Editing a nanobody against a Bacteroidales nucleotidyltransferase domain

The target is a polymerase beta nucleotidyltransferase domain-containing protein from Bacteroidales, possibly just one domain of it. The site spans strands bearing acidic and hydrophobic side chains, along with the surrounding helices and loops.

Target sequence: MVGNTSTRLGLTSRHQEIIDRIFSQYPHVEEAIVFGSRAKGNHKPGSDIDIAIKGSALTREDICSLAGAFEESLLPFFVDLLAYSSISNPELKAHIDRVGITIYKQ

Starting nanobody: EVQLVESGGGLVQPGGSLRLSCAASGFTISYYRVSWVRQAPGKGLEWIGRIAYFPFAYYNPSLKSLVTISRDNSKNTLYLQMNSLRAEDTATYYCARTDVDDPDFKYWGQGTTVTVSS

Predicted structure:
Amino acid sequence: MVGNTSTRLGLTSRHQEIIDRIFSQYPHVEEAIVFGSRAKGNHKPGSDIDIAIKGSALTREDICSLAGAFEESLLPFFVDLLAYSSISNPELKAHIDRVGITIYKQ
Amino acid sequence: EVQLVESGGGLVQPGGSLRLSCAASGFTISYYRVSWVRQAPGKGLEWIGRIAYFPFAYYNPSLKSLVTISRDNSKNTLYLQMNSLRAEDTATYYCARTDVDDPDFKYWGQGTTVTVSS
């Protein structure tokens, strides 16, 4: 399922493997949704990967730990994380709801 | 009206430290990605880093050990702390914002100039 999604987002299968491995270590992560320029298809080479994370038990500590794991990984992109339930910017929420692409789901 | 105003630039000796500020108005700074970018005289733009939705800072790997970016939401202000400054850090320093779905910087400050010289 997510293999074709990765290609649409400008990600290789190796990038997807790293993403999957990291998220799989966090059982509170139920779904990860890419948004921003990669989801819209107008990203530049080296653009960040913007990810909204869903999970009913997701904590701030989970997000912090995930950010650290991505920073220490071999991904050649910055990964910008946020909890979907914490979104206060209505423009951002509407964007994610409209164009977001699921890249990981338990 | 979206505005970004940088301040804190000036003359500093090699090895010195400096903190720059970027005051935002017309938008809530925590709602958007805001970056620090610099331009040395006669050179192209060099991205320094940013702080984004979750208050994690991301840095150009070549500058990571020299800079710290922070944000004060109550003052709607972004900061750039620079340490161990060298002559090659002489530049005009800008803060810049993207829209949510656009990789291009649409809003720029006028910049603040840092000169590192003995």
């Amino acid at each position: 399922m997510v293999g074709n999604t990765s290609t649409r987002l400008g990600l290789t299968s190796r990038h997807q493997e790293i993403i999957d491995r990291i998220f799989s270590q966090y059982p509170h992560v139920e779904e990860a949704i890419v948004f921003g320029s990669r989801a819209k298809g107008n990203h530049k080479p080296g653009s960040d990967i913007d990810i909204a994370i869903k999970g009913s038990a997701l904590t701030r500590e989970d997000i912090c730990s995930l950010a650290g794991a991505f920073e220490e990984s071999l991904l050649p992109f910055f990964v910008d994380l946020l909890a979907y339930s914490s979104i206060s910017n209505p423009e951002l929420k509407a964007h994610i709801d409209r164009v977001g692409i699921t890249i990981y789901k338990q | 009206e979206v505005q970004l105003v940088e301040s804190g630039g000036g003359l500093v000796q090699p090895g010195g430290s400096l903190r720059l500020s970027c005051a935002a108005s017309g938008f809530t700074i925590s709602y958007y990605r805001v970056s620090w970018v610099r331009q040395a005289p006669g050179k192209g733009l060099e991205w320094i880093g940013r702080i984004a939705y979750f208050p994690f800072a991301y840095y150009n790997p070549s500058l990571k050990s020299l800079v710290t970016i922070s944000r004060d939401n109550s003052k709607n202000t972004l900061y750039l702390q620079m340490n161990s400054l060298r002559a090659e850090d002489t530049a005009t320093y800008y803060c810049a914002r993207t829209d949510v779905d656009d990789p291009d910087f649409k809003y720029w400050g006028q910049g603040t100039t840092v000169t590192v010289s003995s």

All structures and binding outcomes here are computed predictions, not measurements. Numbering is sequential along each chain, with no antibody scheme applied.

In the starting model, the binder's R33 and R50 pair with target aspartates among D48, D50 and D80. The CDR2 aromatics Y53, F54, Y58 and F56 lie across the strands and a neighbouring helix, while CDR3 reaches target K40, K44 and H95.

Round 1 tries R33→Y/F54→Y/F56→R, which is predicted to be highly detrimental to binding. Binder R33 had formed salt bridges with target D48 and D50, and both phenylalanines had rested on the helix. The variant cannot be placed reliably, and no single edit can be blamed.

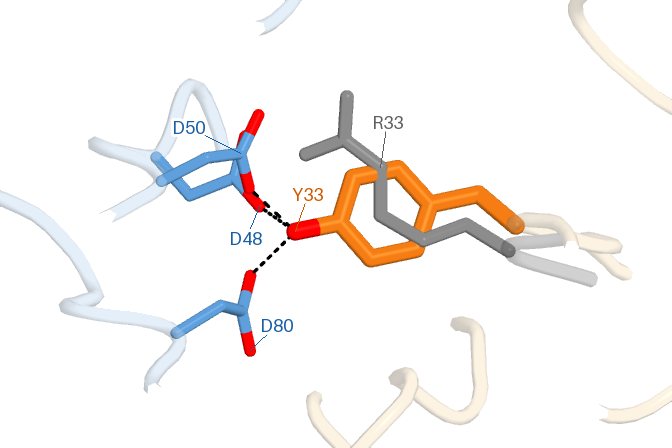
R33→Y near target D48, D50 and D80, with the old side chain gray, the new one orange and target residues blue. Here and below, any dashes link polar atoms that lie close in one sampled model; a bond that most other predictions lack is treated as absent in the text.

Round 2, Y31→S, likely leaves predicted binding on par with the start. The CDR1 tyrosine lay against target S88 and N89; serine keeps N89 and hydrogen-bonds to it. The ring appears dispensable, but the edit is not kept.

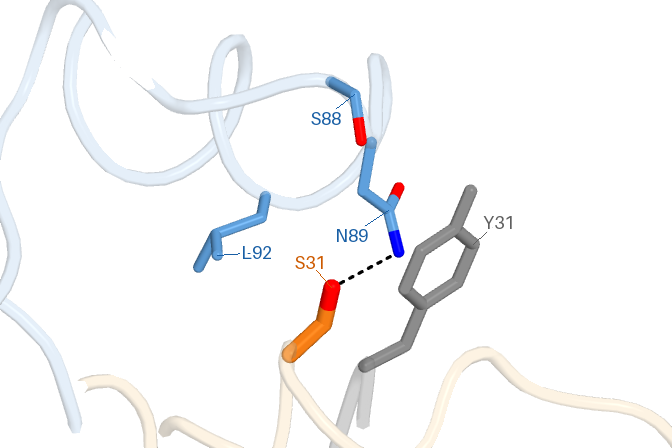
Y31→S with target S88, N89 and L92.

In round 3, I29→L/F56→Y is predicted to bind about as well as the start. Neither side chain at binder position 29 steadily touches the target. At 56, tyrosine keeps target A67 and trades C64 for packing and a hydrogen bond with E71.

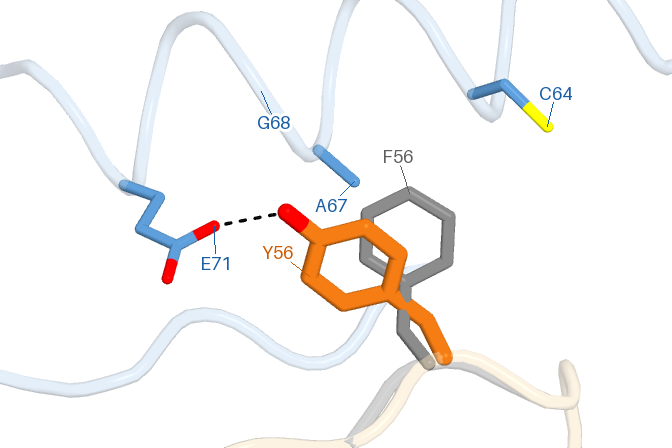
F56→Y with target C64, A67, G68 and E71.

Round 4's edit, D101→H in CDR3, is predicted to be neutral. Histidine loses the salt bridge to target K40 but still packs against it, and the backbone hydrogen bond to target N42 survives. The charge here seems optional.

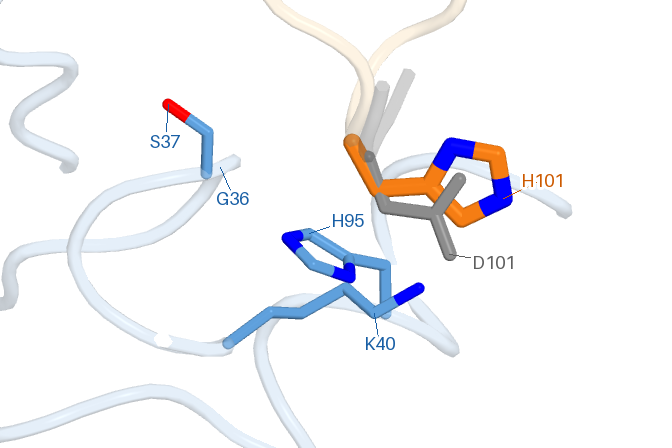
D101→H with target G36, S37, K40 and H95.

Round 5 combines Y31→S/P55→D/F56→Y, and the expected binding is level with the start. Binder Y56 again hydrogen-bonds to target E71, S31 touches target N89, and position 55 only grazes target R60 either way. Binder F54 gains contacts, while R33 loses its bridge to target D48, so gains and losses may cancel.

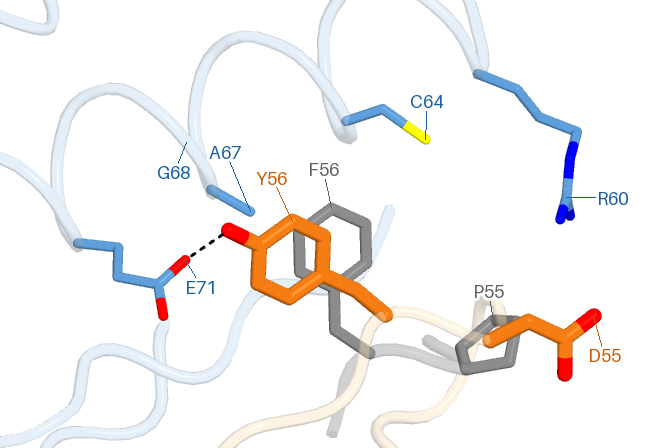
F56→Y and P55→D with target R60, A67, G68 and E71.

In round 6, R50→L/A52→Q/F54→L is predicted to bind far worse than the start, with no dependable pose. These CDR2 edits remove the arginine bridging target D48 and D80, enlarge a residue beside D80, and replace the ring against target R60, I63 and C64. Any of them could contribute.

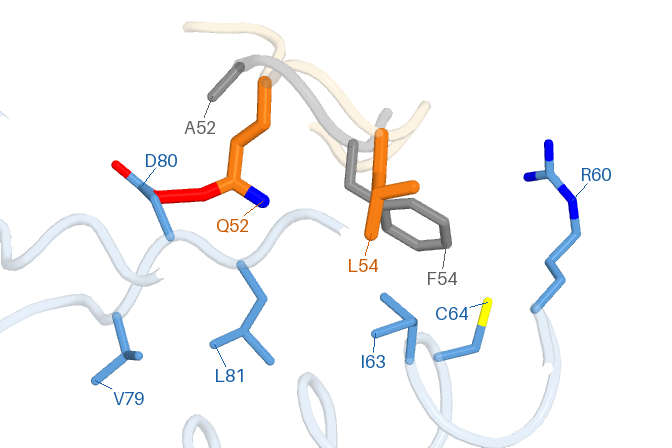
F54→L and A52→Q with target R60, I63, C64 and D80.

Round 7, Y53→L/D101→E, comes out neutral in the prediction. Leucine retains target L82 but loses F35 and L92. The longer glutamate keeps the bridge to target K40, adds one to R98 and hydrogen-bonds to H95, perhaps making up for the lost packing.

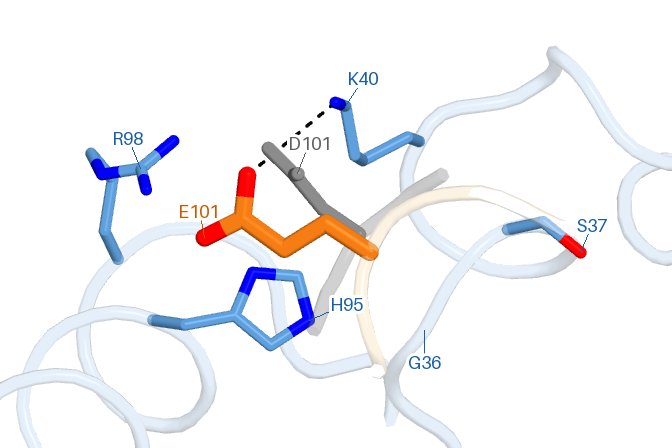
D101→E with target K40, H95 and R98.

Round 8 takes F56→Y alone, giving what is predicted to be a better binder than the start. The ring leaves target C64 to lie along A67, G68 and E71, and the hydroxyl offers a plausible reason for the gain by hydrogen-bonding to E71. The companion edits in rounds 3 and 5 may have masked this, though the contacts do not establish how. This becomes the best design so far.

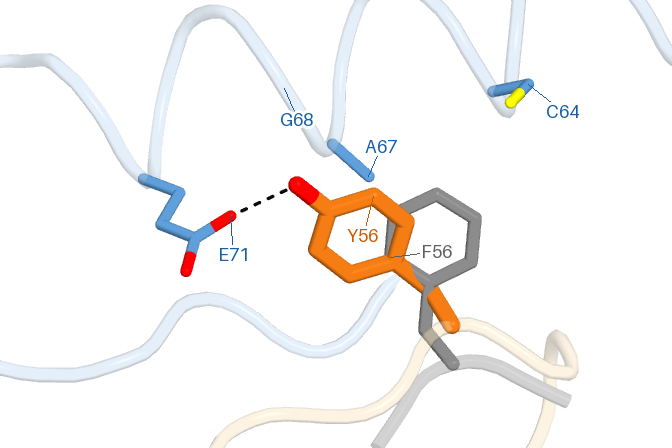
F56→Y with target C64, A67, G68 and E71.

Against that design, round 9's Y59→W/P103→S/D104→W is predicted to bind worse. Binder Y59 had only brushed target F78, whereas P103 packed against target K44 and D104 formed a salt bridge with it. Losing that lysine's partners may matter, but the new pose is uncertain.

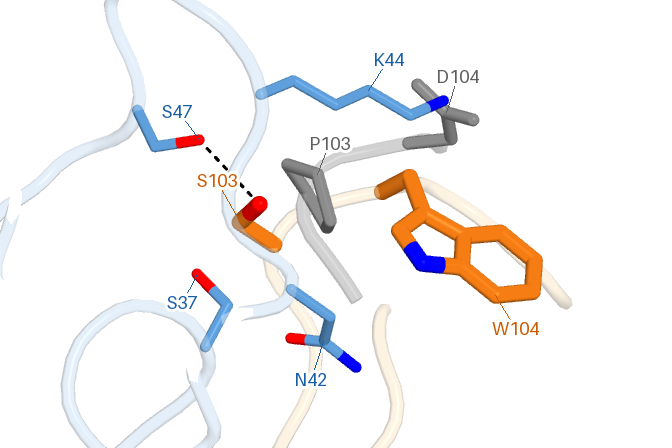
P103→S and D104→W with target S37, N42, K44 and S47.

Round 10, Y53→K, is predicted to be strongly detrimental and yields no trustworthy pose. The tyrosine had packed against target F35, D50, D80 and L82, hydrogen-bonding to D50. Despite the nearby acids, this spot seems to prefer hydrophobic bulk to a positive charge, which fits the tolerance of leucine in round 7.

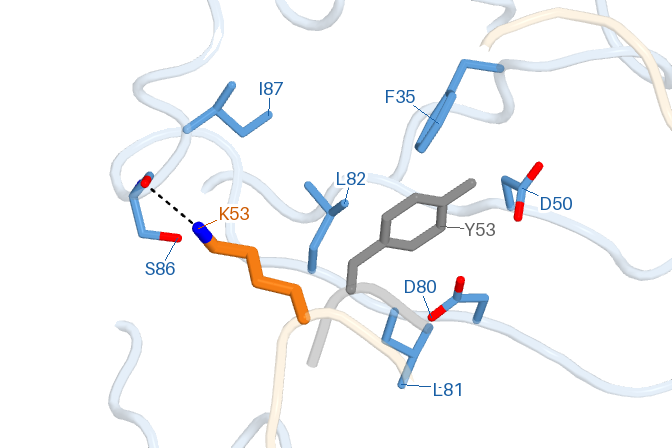
Y53→K with target F35, D50, D80 and L82.

Round 11 brings Y31→S/V100→I/D102→S, expected to be a better binder than the best design so far. Binder V100 had touched target F35 and H95 and made a backbone hydrogen bond with S37; the larger isoleucine instead lies against the target helix at E91, L92 and H95. Binder S31 hydrogen-bonds to target N89, and position 102 remains marginal. Fuller helix packing is a reasonable explanation, though it is not isolated. All three edits are carried forward.

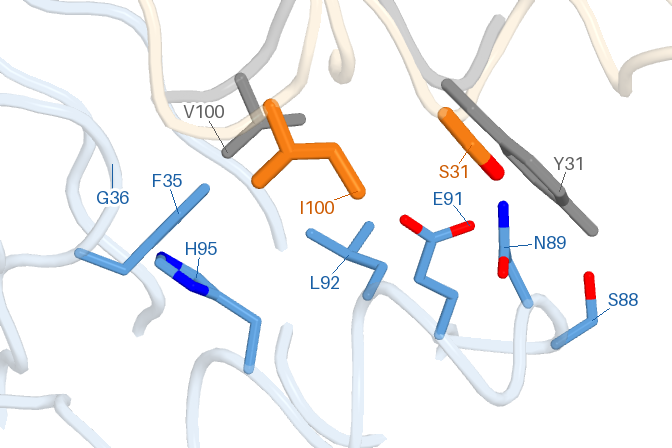
V100→I and Y31→S with target F35, N89, E91, L92 and H95.

In round 12, Y32→F/Y53→G/I100→V is modelled to bind far worse than this new design, and its placement is unresolved. Binder Y32 was hardly in contact, and valine reverses the change at 100. I suspect the glycine most, since it strips away the side chain covering target F35, D50 and D80 through L82.

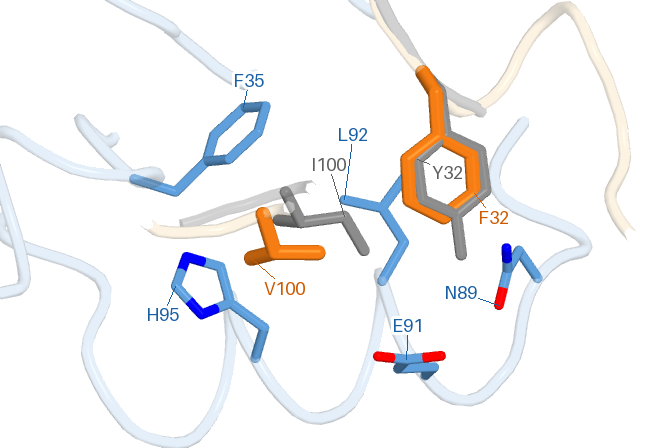
I100→V and Y32→F, laid onto the earlier design's pose, with target N89, E91, L92 and H95.

Round 13, R33→Y/I100→V, is predicted to be very damaging, again without a reliable pose. Tyrosine cannot replace the arginine's salt bridges, now to target D50 and D80. Valine served in earlier designs and R33→Y also featured in round 1, so the lost charge is the likelier cause.

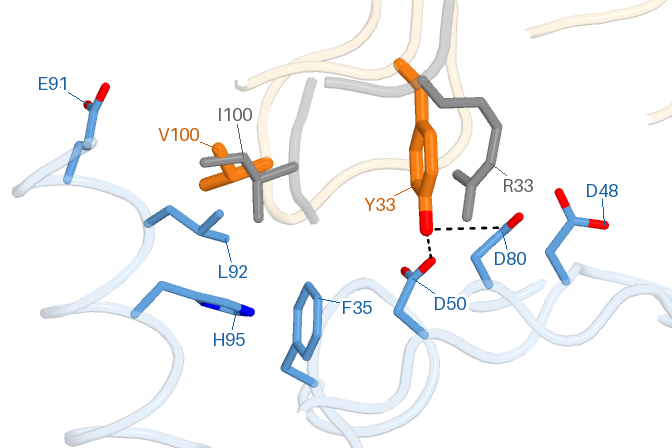
I100→V and R33→Y with target D48, D50, D80, L92 and H95.

Round 14, Y58→V, gives a much poorer predicted binder than the best design so far. Tyrosine had lain against target E71, F78 and V79 and hydrogen-bonded to the V79 backbone. Valine reaches only F78, and binder Y53 and Y56 also lose some contacts. The position seems to need the ring's reach, its hydroxyl, or both.

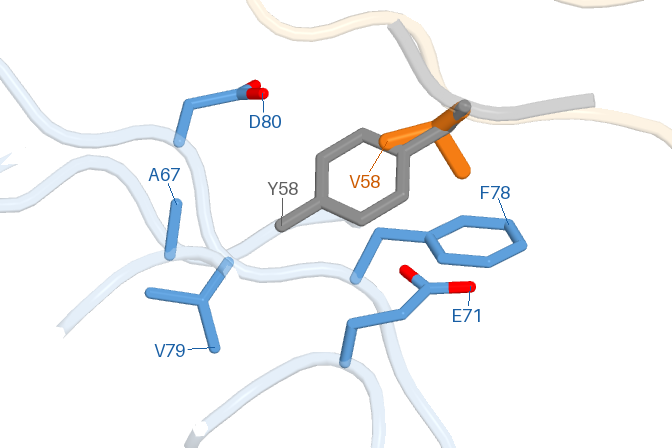
Y58→V with target E71, F78 and V79.

In round 15, R50→Y/F54→M/Y56→M is computed to bind worse than the best design so far. Binder Y50 still meets target D48 and D80, but through hydrogen bonds instead of salt bridges. Binder M54 keeps target I63 and C64 while losing R60 and a backbone bond to L81, and binder M56 keeps only target A67. Each edit gives something up, so the cost may be shared.

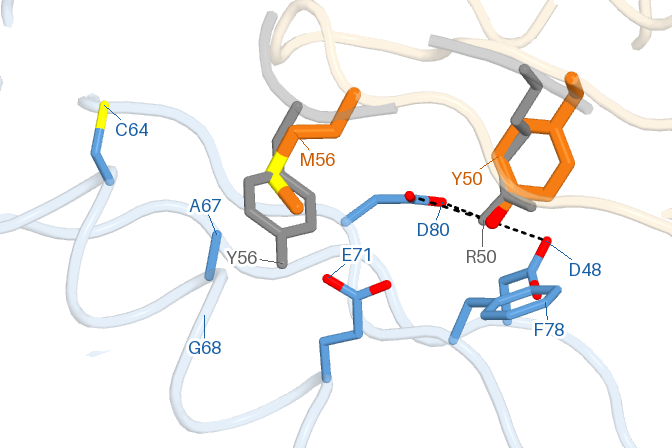
R50→Y and Y56→M with target D48, A67, E71, F78 and D80.

Round 16, A57→P/F105→P, is predicted to be beneficial, and both edits are kept. Neither position steadily contacts the target before or after. Elsewhere, binder R33, Y53 and P103 gain packing against target D48, L92 and S37 respectively, while Y53 loses target L81 and its hydrogen bond to D50. Proline restricts the backbone and may steady CDR2 or CDR3, but the contacts alone do not explain the gain.

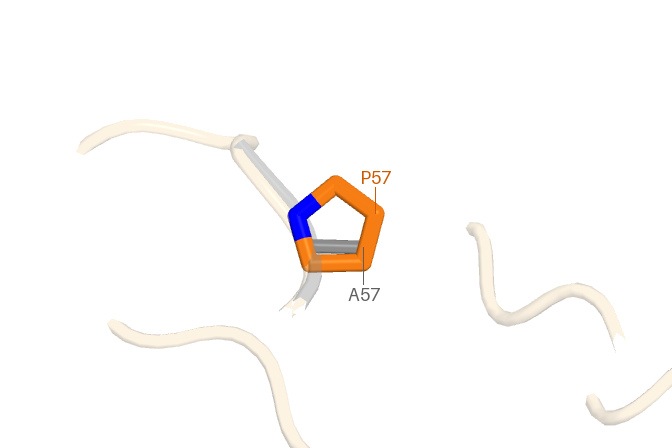
A57→P, with no target residue close enough to be drawn.

In round 17, Y58→L/D101→N/P103→W is predicted to bind far worse than the best design so far. Leucine loses target V79 and its backbone hydrogen bond, and asparagine loses the bridge to target K40. Tryptophan keeps target K44 but not S37, and binder D104 parts from K44. Rounds 4 and 14 point more toward position 58 than 101, although 103 may contribute.

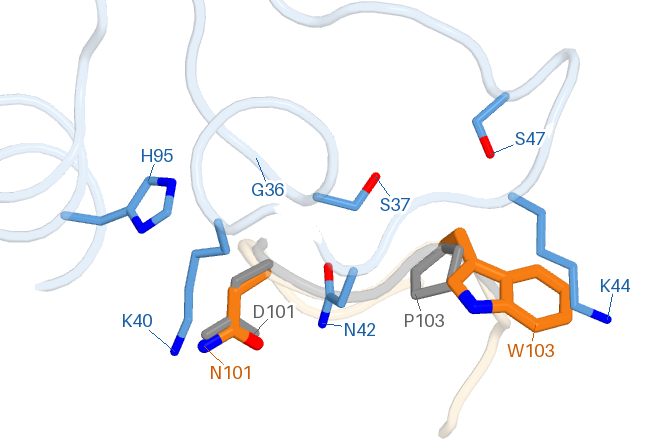
D101→N and P103→W with target S37, K40, N42 and K44.

The best design overall comes from round 16 and carries Y31→S/F56→Y/A57→P/V100→I/D102→S/F105→P. It is predicted to bind far better than the start, with moderate confidence in the modelled interface.

Final sequence: EVQLVESGGGLVQPGGSLRLSCAASGFTISSYRVSWVRQAPGKGLEWIGRIAYFPYPYYNPSLKSLVTISRDNSKNTLYLQMNSLRAEDTATYYCARTDIDSPDPKYWGQGTTVTVSS

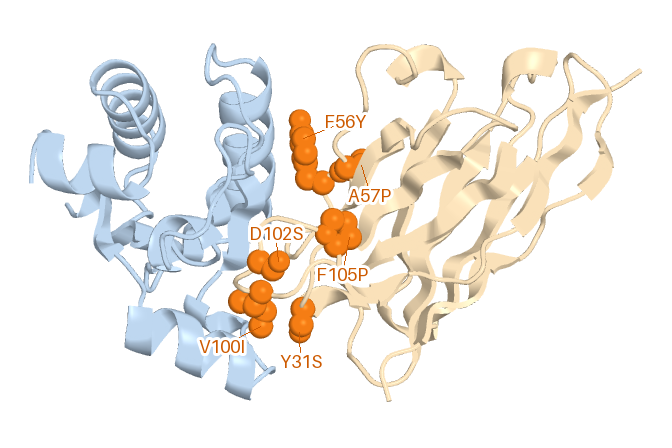
The whole final complex, with the target pale blue, the binder pale orange and side chains that differ from the start as orange spheres.

For this target, the predictions favor arginines at binder positions 33 and 50, facing target D48, D50 and D80, with an aromatic CDR2 around them. That means hydrophobic bulk at 53 for target F35 and L82, tyrosine at 56 for target E71, and tyrosine at 58 for target F78 and the V79 backbone. They also favor keeping F54 and I100 against the helices, P103 and D104 beside target K44, and prolines at 57 and 105, although those positions were only changed in combination. Binder positions 31 and 101 are more forgiving. The changes to avoid are removing either arginine's charge, putting lysine or glycine at 53, and shortening Y58 to an aliphatic side chain.